The target is ThiS, a small bacterial sulfur-carrier protein of thiamine biosynthesis, with this sequence: MVVKVKTNFFGQPELEIENPTLRKILLELSNRTEFSIINPVSNRIHGEFKVYLNGVEQEDTSHGIDTVLKEGDKVEVTLIVLSGG

The site considered here is formed largely by loops, with contributions from neighbouring helices and strands, and it presents a mixture of aromatic, aliphatic, polar and charged side chains.

The starting design is a helical minibinder of 92 residues: MSRLIRKLLRLAKKFIIKLEKIIEDGDEGISPDEFSEILSREVLKIYKENKEEFNNNPEYREILSFFGSADPDNPREELERLEKIYKKYANQ

Here is the predicted structure of the unmutated complex.
Amino acid sequence: MVVKVKTNFFGQPELEIENPTLRKILLELSNRTEFSIINPVSNRIHGEFKVYLNGVEQEDTSHGIDTVLKEGDKVEVTLIVLSGG
Amino acid sequence: MSRLIRKLLRLAKKFIIKLEKIIEDGDEGISPDEFSEILSREVLKIYKENKEEFNNNPEYREILSFFGSADPDNPREELERLEKIYKKYANQ
Repeated sequence: MVVKVKTNFFGQPELEIENPTLRKILLELSNRTEFSIINPVSNRIHGEFKVYLNGVEQEDTSHGIDTVLKEGDKVEVTLIVLSGG
Repeated sequence: MSRLIRKLLRLAKKFIIKLEKIIEDGDEGISPDEFSEILSREVLKIYKENKEEFNNNPEYREILSFFGSADPDNPREELERLEKIYKKYANQ
């Protein structure tokens, strides 16, 4: 499945991920940007970022991080230092 | 002029040149998406290496924020924006 991620620091990349979850998306985005967005062991989102699923901010320990996304779900990842400007 | 702002201005100048080429070449050149990804990686590297200086100097965020928010589907508009930013900081 192709997931388009809206970012304020890396354009709007399209990621091809089977059975995508937020965890998989954030790990793949971390690899592609070479900037660690999520800790792969703890599954904590690094404090420099905010992650939204369909406009709802996600916490790093929410049970939703492993929920498989549906086509049409909108993922946004924001580098906080760049927001507000 | 700080060392960081010089790095950002050099990157901005590279970006200006590449945007001009994208506009000139259309579909025959590098795609806007590929260009945006490459430049974003360079910007993120500068940010990662200089986090403390960015945290202490919020005026530098304007240049960095441009690169994070640039619309690859609208290169003429982005070129105008970037040229204004470049002139602002290069003339200080």

Each candidate introduces a few mutations into the running best, which is initially this design, and only the binder is ever mutated. Nothing here is measured: the structures are computed, and every effect on binding is a judgement drawn from how a structure prediction model rates the interface.

The first candidate combines p.Glu37Asp in helix 2 with p.Lys51Tyr in helix 3. Neither original residue has assignable contacts, because the starting design cannot be placed reliably on ThiS. Predicted binding is weaker. The shorter acid and the new aromatic ring leave the placement uncertain, so no structural explanation is available.

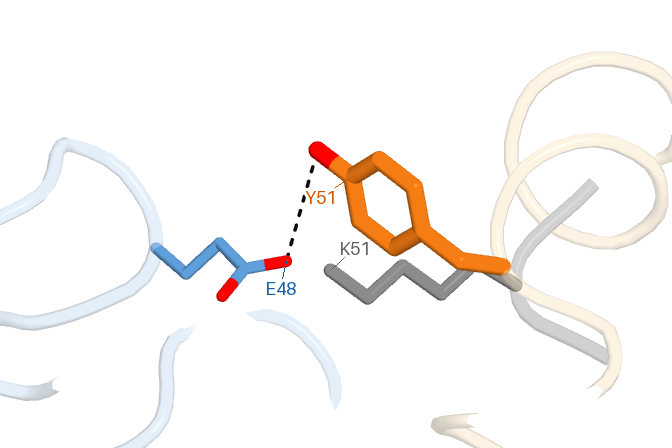
Binder mutation p.Lys51Tyr with target Glu48; in the close-ups, the old side chain is gray, the new one orange and the target's residues blue. In every panel, a dashed line is a polar contact in that particular model; the text counts only contacts that most of the models share.

The next candidate carries p.Lys48Pro in helix 2 and p.Ser69Asp in helix 4, again replacing residues without defined partners. It is a poorer predicted binder than the starting design. Its position on the target remains unresolved, although proline, which lacks a backbone amide hydrogen, may unsettle helix 2.

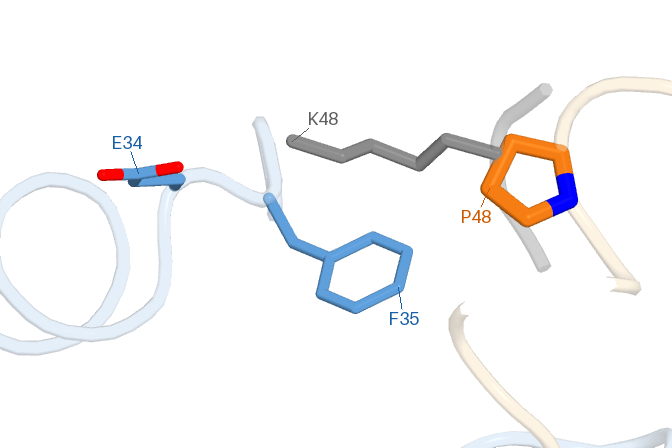
Binder mutation p.Lys48Pro, shown with target Glu34 and Phe35.

Another candidate joins p.Glu37Asp and p.Tyr47Phe in helix 2 to p.Leu64Pro in helix 4, all at positions whose contacts are unknown. Together they are expected to hurt. No dependable binding mode emerges. A proline within a helix is again suspect, but its effect cannot be separated from shortening the acid or removing the tyrosine hydroxyl.

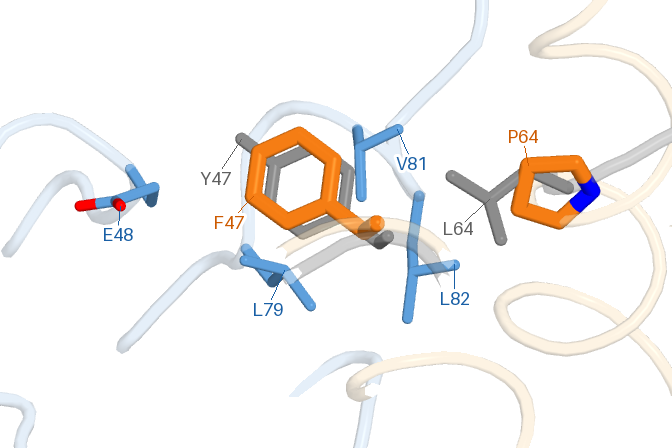
Mutations p.Tyr47Phe and p.Leu64Pro with target Glu48, Leu79, Val81 and Leu82, the old binder superimposed on the new pose.

Mutations p.Glu37Tyr and p.Lys48Asp replace two charged residues of helix 2, neither with an established partner. Predicted affinity decreases. Removing one charge and reversing the other still yields no trustworthy arrangement of the complex, and the starting design remains the running best.

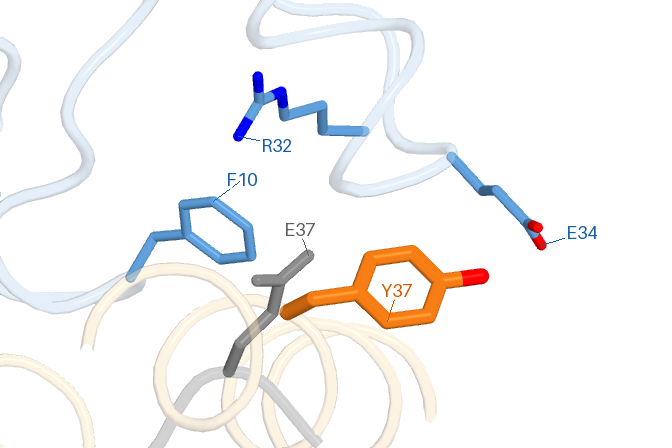
Binder mutation p.Glu37Tyr, shown with target Phe10, Arg32 and Glu34.

The next candidate combines p.Asp33Arg and p.Lys48Ala in helix 2 with p.Leu64Phe in helix 4, where the original contacts are likewise undefined. Predicted binding is far stronger, and this becomes the running best. The binder now has a defined position: its Phe64 rests against target Phe9, Leu79 and Leu82, its Ala48 meets target Phe35, and its Arg33 only grazes target Glu14. A larger ring in a hydrophobic cluster and a small nonpolar residue beside an aromatic one plausibly anchor the two helices, although no single mutation can be credited.

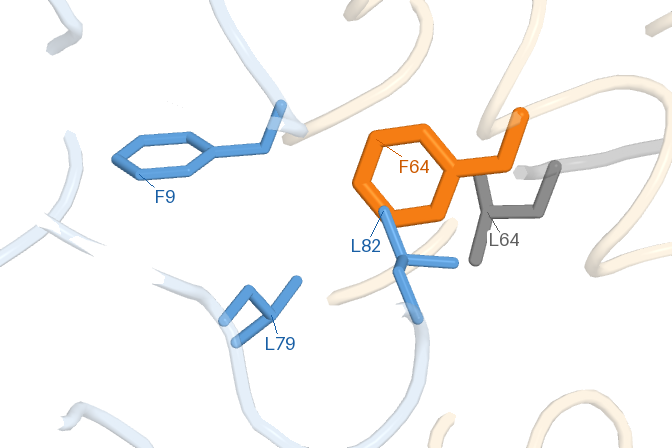
Binder mutation p.Leu64Phe, shown with target Phe9, Leu79 and Leu82.

On this background, p.Leu4Val alters a helix 1 residue with no persistent target contact, and p.Ser69Glu replaces a helix 4 serine that brushes target Asn8. The modelled interaction gets stronger, and both mutations are carried forward. Binder Glu69 now lies against target Asn8, while Val4 of the binder gains no partner. The longer reach of glutamate may suit this polar loop residue, though an indirect contribution from helix 1 is possible.

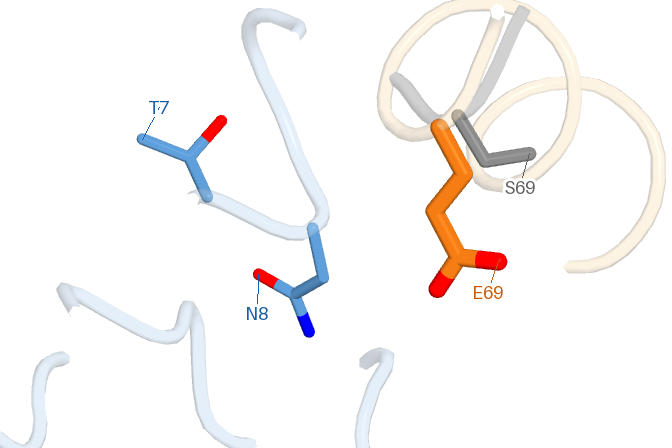
Binder mutation p.Ser69Glu, shown with target Thr7 and Asn8.

Mutations p.Lys45Gly, p.Ala48Thr and p.Arg61His replace, respectively, a helix 2 lysine just reaching target Glu34, the alanine against target Phe35, and a helix 4 arginine lying across target Val81 and Leu82. Predicted affinity decreases sharply. The threonine retains its neighbour, but the glycine has none and the histidine reaches only target Leu82. Binder Arg41 and Tyr47 also disengage from target Phe10 and Phe35, respectively. Glycine may loosen helix 2, while histidine probably covers less hydrophobic surface than the long arginine chain.

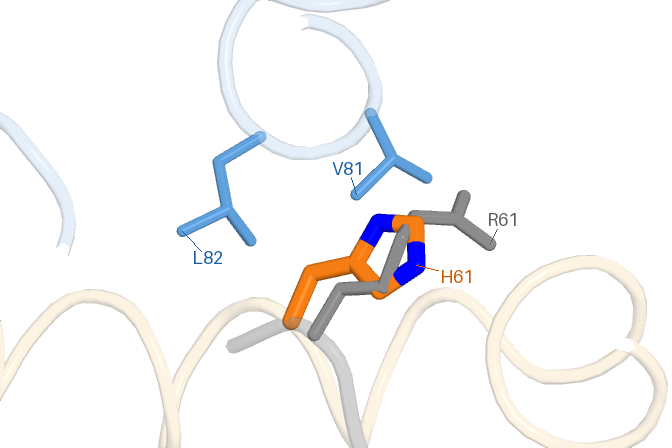
Binder mutation p.Arg61His, shown with target Val81 and Leu82.

The following candidate carries p.Leu44Phe, p.Gly68Ser and p.Glu69Asp. The leucine, in helix 2, touches target Phe9 and Phe35; in helix 4, the glycine forms main-chain hydrogen bonds with target Phe10 and Gly11, and the glutamate meets target Asn8. This is a much poorer predicted binder. The phenylalanine additionally reaches target Phe49 and Leu79, but binder Tyr47 and Ala48 lose target Phe35. The serine instead bonds to the backbone of target Asn8 and touches target Phe9, while the aspartate has no lasting contact. Extra bulk may disturb the fit even as it creates contacts.

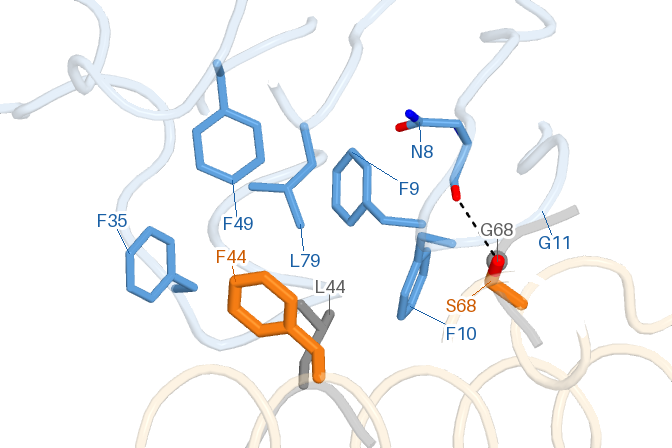
Mutations p.Gly68Ser and p.Leu44Phe with target Asn8 to Gly11, Phe35, Phe49 and Leu79.

In helix 4, p.Ser65Thr changes a serine marginally touching target Asn8 and Leu82, and p.Gly68Val changes the glycine bonded to the target loop. The pair is expected to hurt. The threonine merely skims target Leu82, and the valine trades the backbone hydrogen bonds for contact with target Phe9. Binder Tyr47 also loses its hydrogen bond to target Glu48, and binder Arg61 leaves target Leu82. A side chain at position 68 probably holds the two backbones apart.

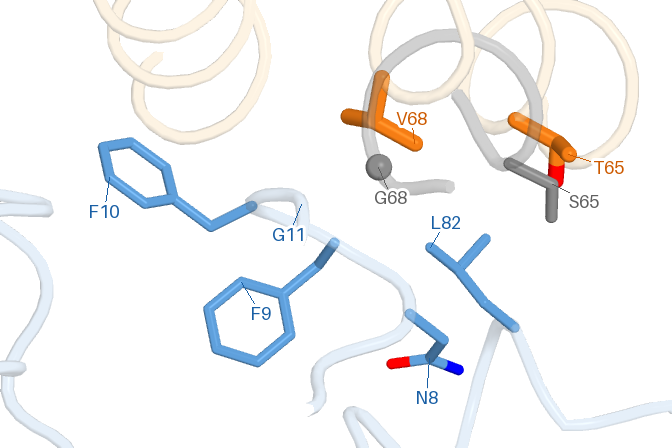
Mutations p.Gly68Val and p.Ser65Thr with target Asn8 to Gly11 and Leu82.

In helix 2, p.Glu37Val replaces a glutamate that touches target Phe10 and forms a salt bridge with target Arg32, while p.Leu44Met replaces the leucine against target Phe9 and Phe35. Predicted binding is far weaker. Both new residues keep their aromatic neighbours, and binder Lys51 gains contact with target Phe35, but the salt bridge disappears, as does the bond from binder Gly68 to target Phe10. The missing charge and the greater flexibility of methionine could both contribute.

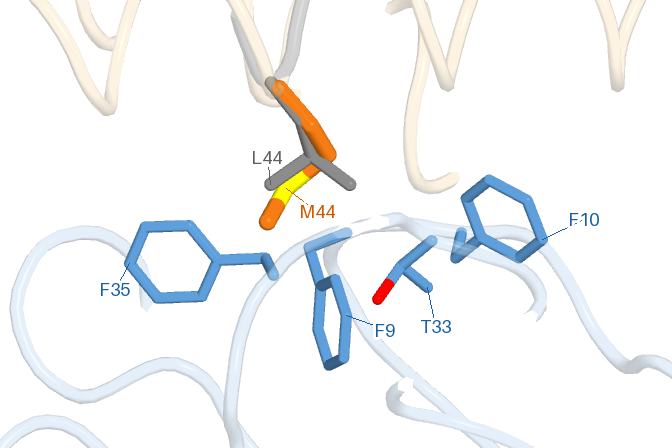
Binder mutation p.Leu44Met, shown with target Phe9, Phe10, Thr33 and Phe35.

Mutations p.Ser65Leu and p.Gly68Phe return to the serine near target Asn8 and Leu82 and the glycine bonded to target Phe10 and Gly11. The modelled interaction gets much weaker. Both new side chains contact target Leu82, and the ring also meets target Phe9, but the backbone bonds are gone. Binder Phe64 loses target Phe9, and binder Phe54 replaces Arg61 against target Val81. As with serine and valine at position 68, added packing seems a poor substitute for close backbone approach.

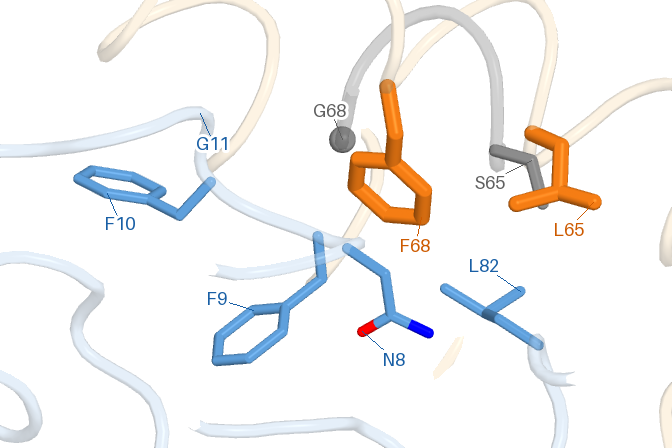
Mutations p.Gly68Phe and p.Ser65Leu with target Asn8 to Gly11 and Leu82.

The next candidate pairs p.Ile5Met, at a helix 1 position without a regular target partner, with p.Lys51Arg, at a helix 3 lysine salt-bridged to target Glu48. Predicted affinity increases, making this the running best. The arginine preserves the bridge, binder Tyr47 now packs against the same glutamate, and binder Lys45 gains a bridge to target Glu34. Binder Gly68 keeps its bond to target Gly11 but loses that to Phe10. The broader guanidinium group may organise this edge of the interface better, although the methionine could act indirectly.

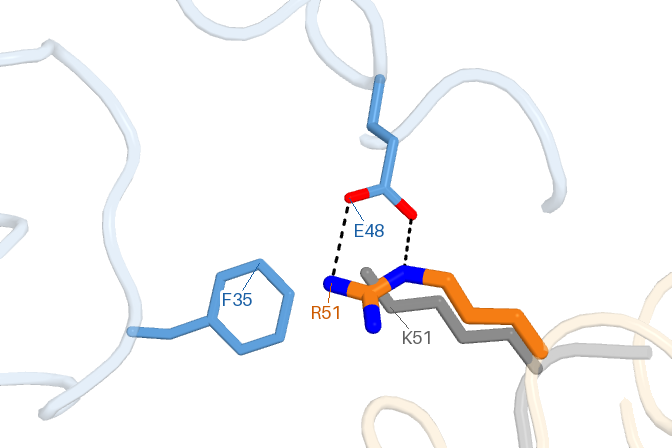
Binder mutation p.Lys51Arg, shown with target Phe35 and Glu48.

Mutation p.Lys45Tyr replaces the lysine now paired with target Glu34, and p.Ser65Leu the serine lightly touching target Leu82. Predicted binding is essentially unchanged, so neither is kept. The tyrosine finds no stable partner, the leucine settles against target Leu82, and binder Arg33 gains a hydrogen bond to the backbone of target Gln12. Either the lost salt bridge matters little or the gains offset it.

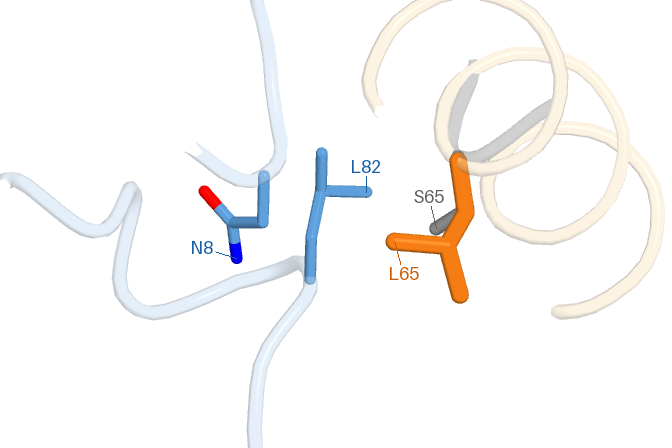
Binder mutation p.Ser65Leu, shown with target Asn8 and Leu82.

Within helix 2, p.Ser36Ala alters a serine with no consistent target contact, and p.Lys45Arg the partner of target Glu34. Predicted affinity stays about level, and the running best stands. The alanine remains unengaged and the arginine makes the same salt bridge, suggesting that either basic residue serves here.

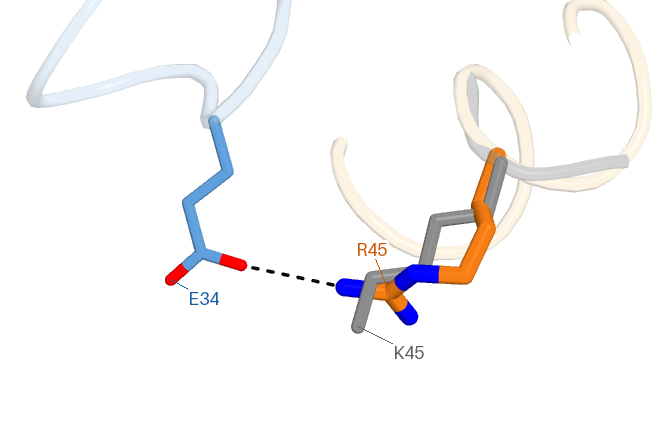
Binder mutation p.Lys45Arg, shown with target Glu34.

Mutations p.Arg61Glu and p.Glu69Ala replace the helix 4 residues that lie against target Val81 and Leu82 and against target Asn8, respectively. The result is a far poorer predicted binder. The new glutamate retains both hydrophobic neighbours, but the alanine loses its contact, and the bridge between binder Lys45 and target Glu34 breaks. Truncation at position 69 may be responsible, or the charge reversal may carry a cost that its local contacts do not reveal.

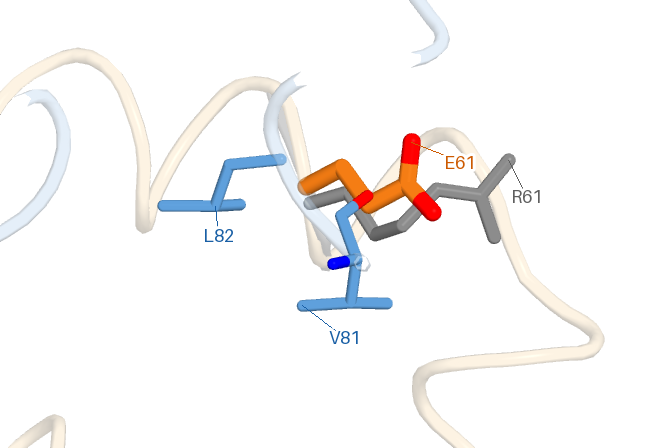
Binder mutation p.Arg61Glu, shown with target Val81 and Leu82.

Another candidate combines p.Leu44Phe, at the leucine touching target Phe9 and Phe35, with p.Arg51Val, at the arginine paired with target Glu48. These mutations are expected to hurt considerably. The valine loses the salt bridge and has no other partner. The phenylalanine again reaches target Phe49, and binder Tyr47 and Ala48 again lose target Phe35. This recurrence suggests that the larger ring displaces neighbouring packing, although its cost cannot be separated from that of the lost charge.

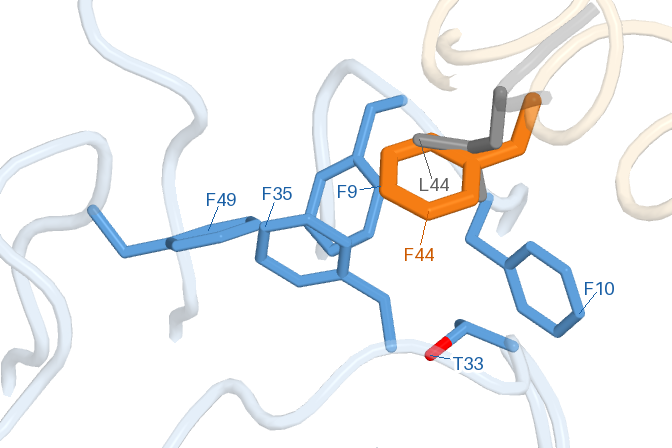
Mutation p.Leu44Phe with target Phe9, Phe10, Thr33, Phe35 and Phe49.

Mutations p.Glu37Ala, p.Arg41Leu and p.Leu44Val run along one face of helix 2. The glutamate touches target Phe10 and bridges to target Arg32; the arginine contacts target Phe10, Thr33 and Glu34 and bonds to the backbone of target Arg32, despite their like charges; the leucine meets target Phe9 and Phe35. Predicted binding is much weaker. The binder can no longer be placed with confidence, so new contacts cannot be assigned. Losing polar partners and side-chain reach together probably outweighs any relief of charge repulsion.

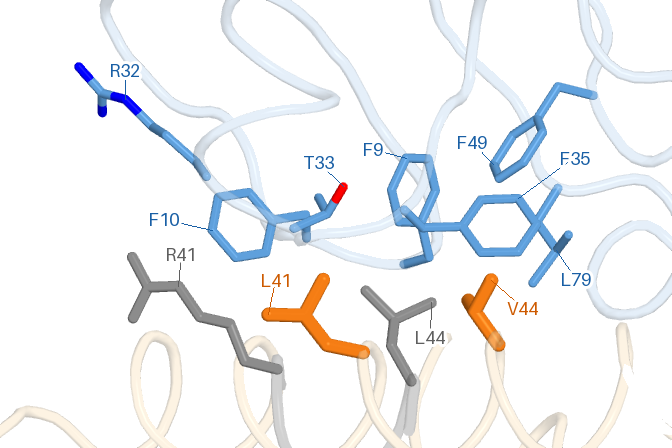
Mutations p.Arg41Leu and p.Leu44Val with target residues including Phe9, Phe10, Arg32 and Phe35.

The best design overall carries p.Leu4Val, p.Ile5Met, p.Asp33Arg, p.Lys48Ala, p.Lys51Arg, p.Leu64Phe and p.Ser69Glu. It is a far better predicted binder than the starting design, with a confidently modelled interface, and has this sequence: MSRVMRKLLRLAKKFIIKLEKIIEDGDEGISPREFSEILSREVLKIYAENREEFNNNPEYREIFSFFGEADPDNPREELERLEKIYKKYANQ

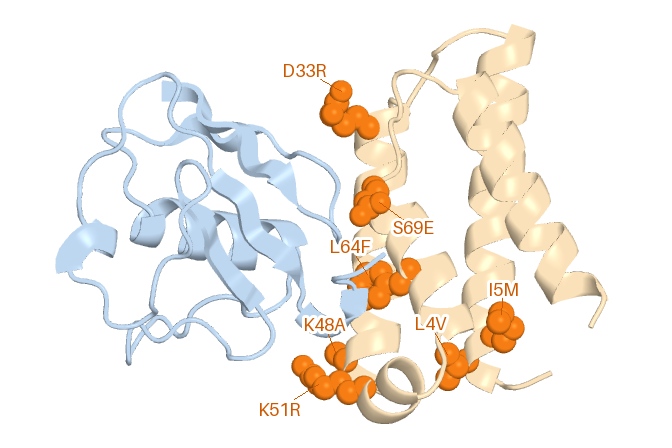
The final complex, with ThiS pale blue, the binder pale orange and side chains that differ from the start as orange spheres.

Against ThiS, the predictions favor a closely fitted hydrophobic centre, presented by helices 2 and 4 and bordered by complementary charges. Because every candidate changes several residues, the preferences at individual positions remain inferences. The centre appears best served by an aromatic residue at binder position 64 against target Phe9, Leu79 and Leu82, leucine at 44 against target Phe9 and Phe35, and a small nonpolar residue at 48 beside target Phe35. Binder Tyr47 spans target Phe35, Leu79 and Val81 while hydrogen-bonding to target Glu48, and binder Arg61 covers target Val81 and Leu82. Glycine at 68 lets the binder backbone bond to target Gly11.

Around this centre, the predictions favor glutamate at binder position 37 opposite target Arg32, arginine at 41 along target Phe10 and Arg32 to Glu34, arginine at 51 opposite target Glu48, and glutamate at 69 reaching target Asn8. Binder positions 36, 45 and 65 appear more tolerant. The changes to avoid, as they accompany weaker predicted binding, are adding a side chain at 68, replacing the leucine at 44, shortening residue 69, removing or reversing the charges at 37, 41, 51 and 61, and introducing proline or glycine into the interface helices.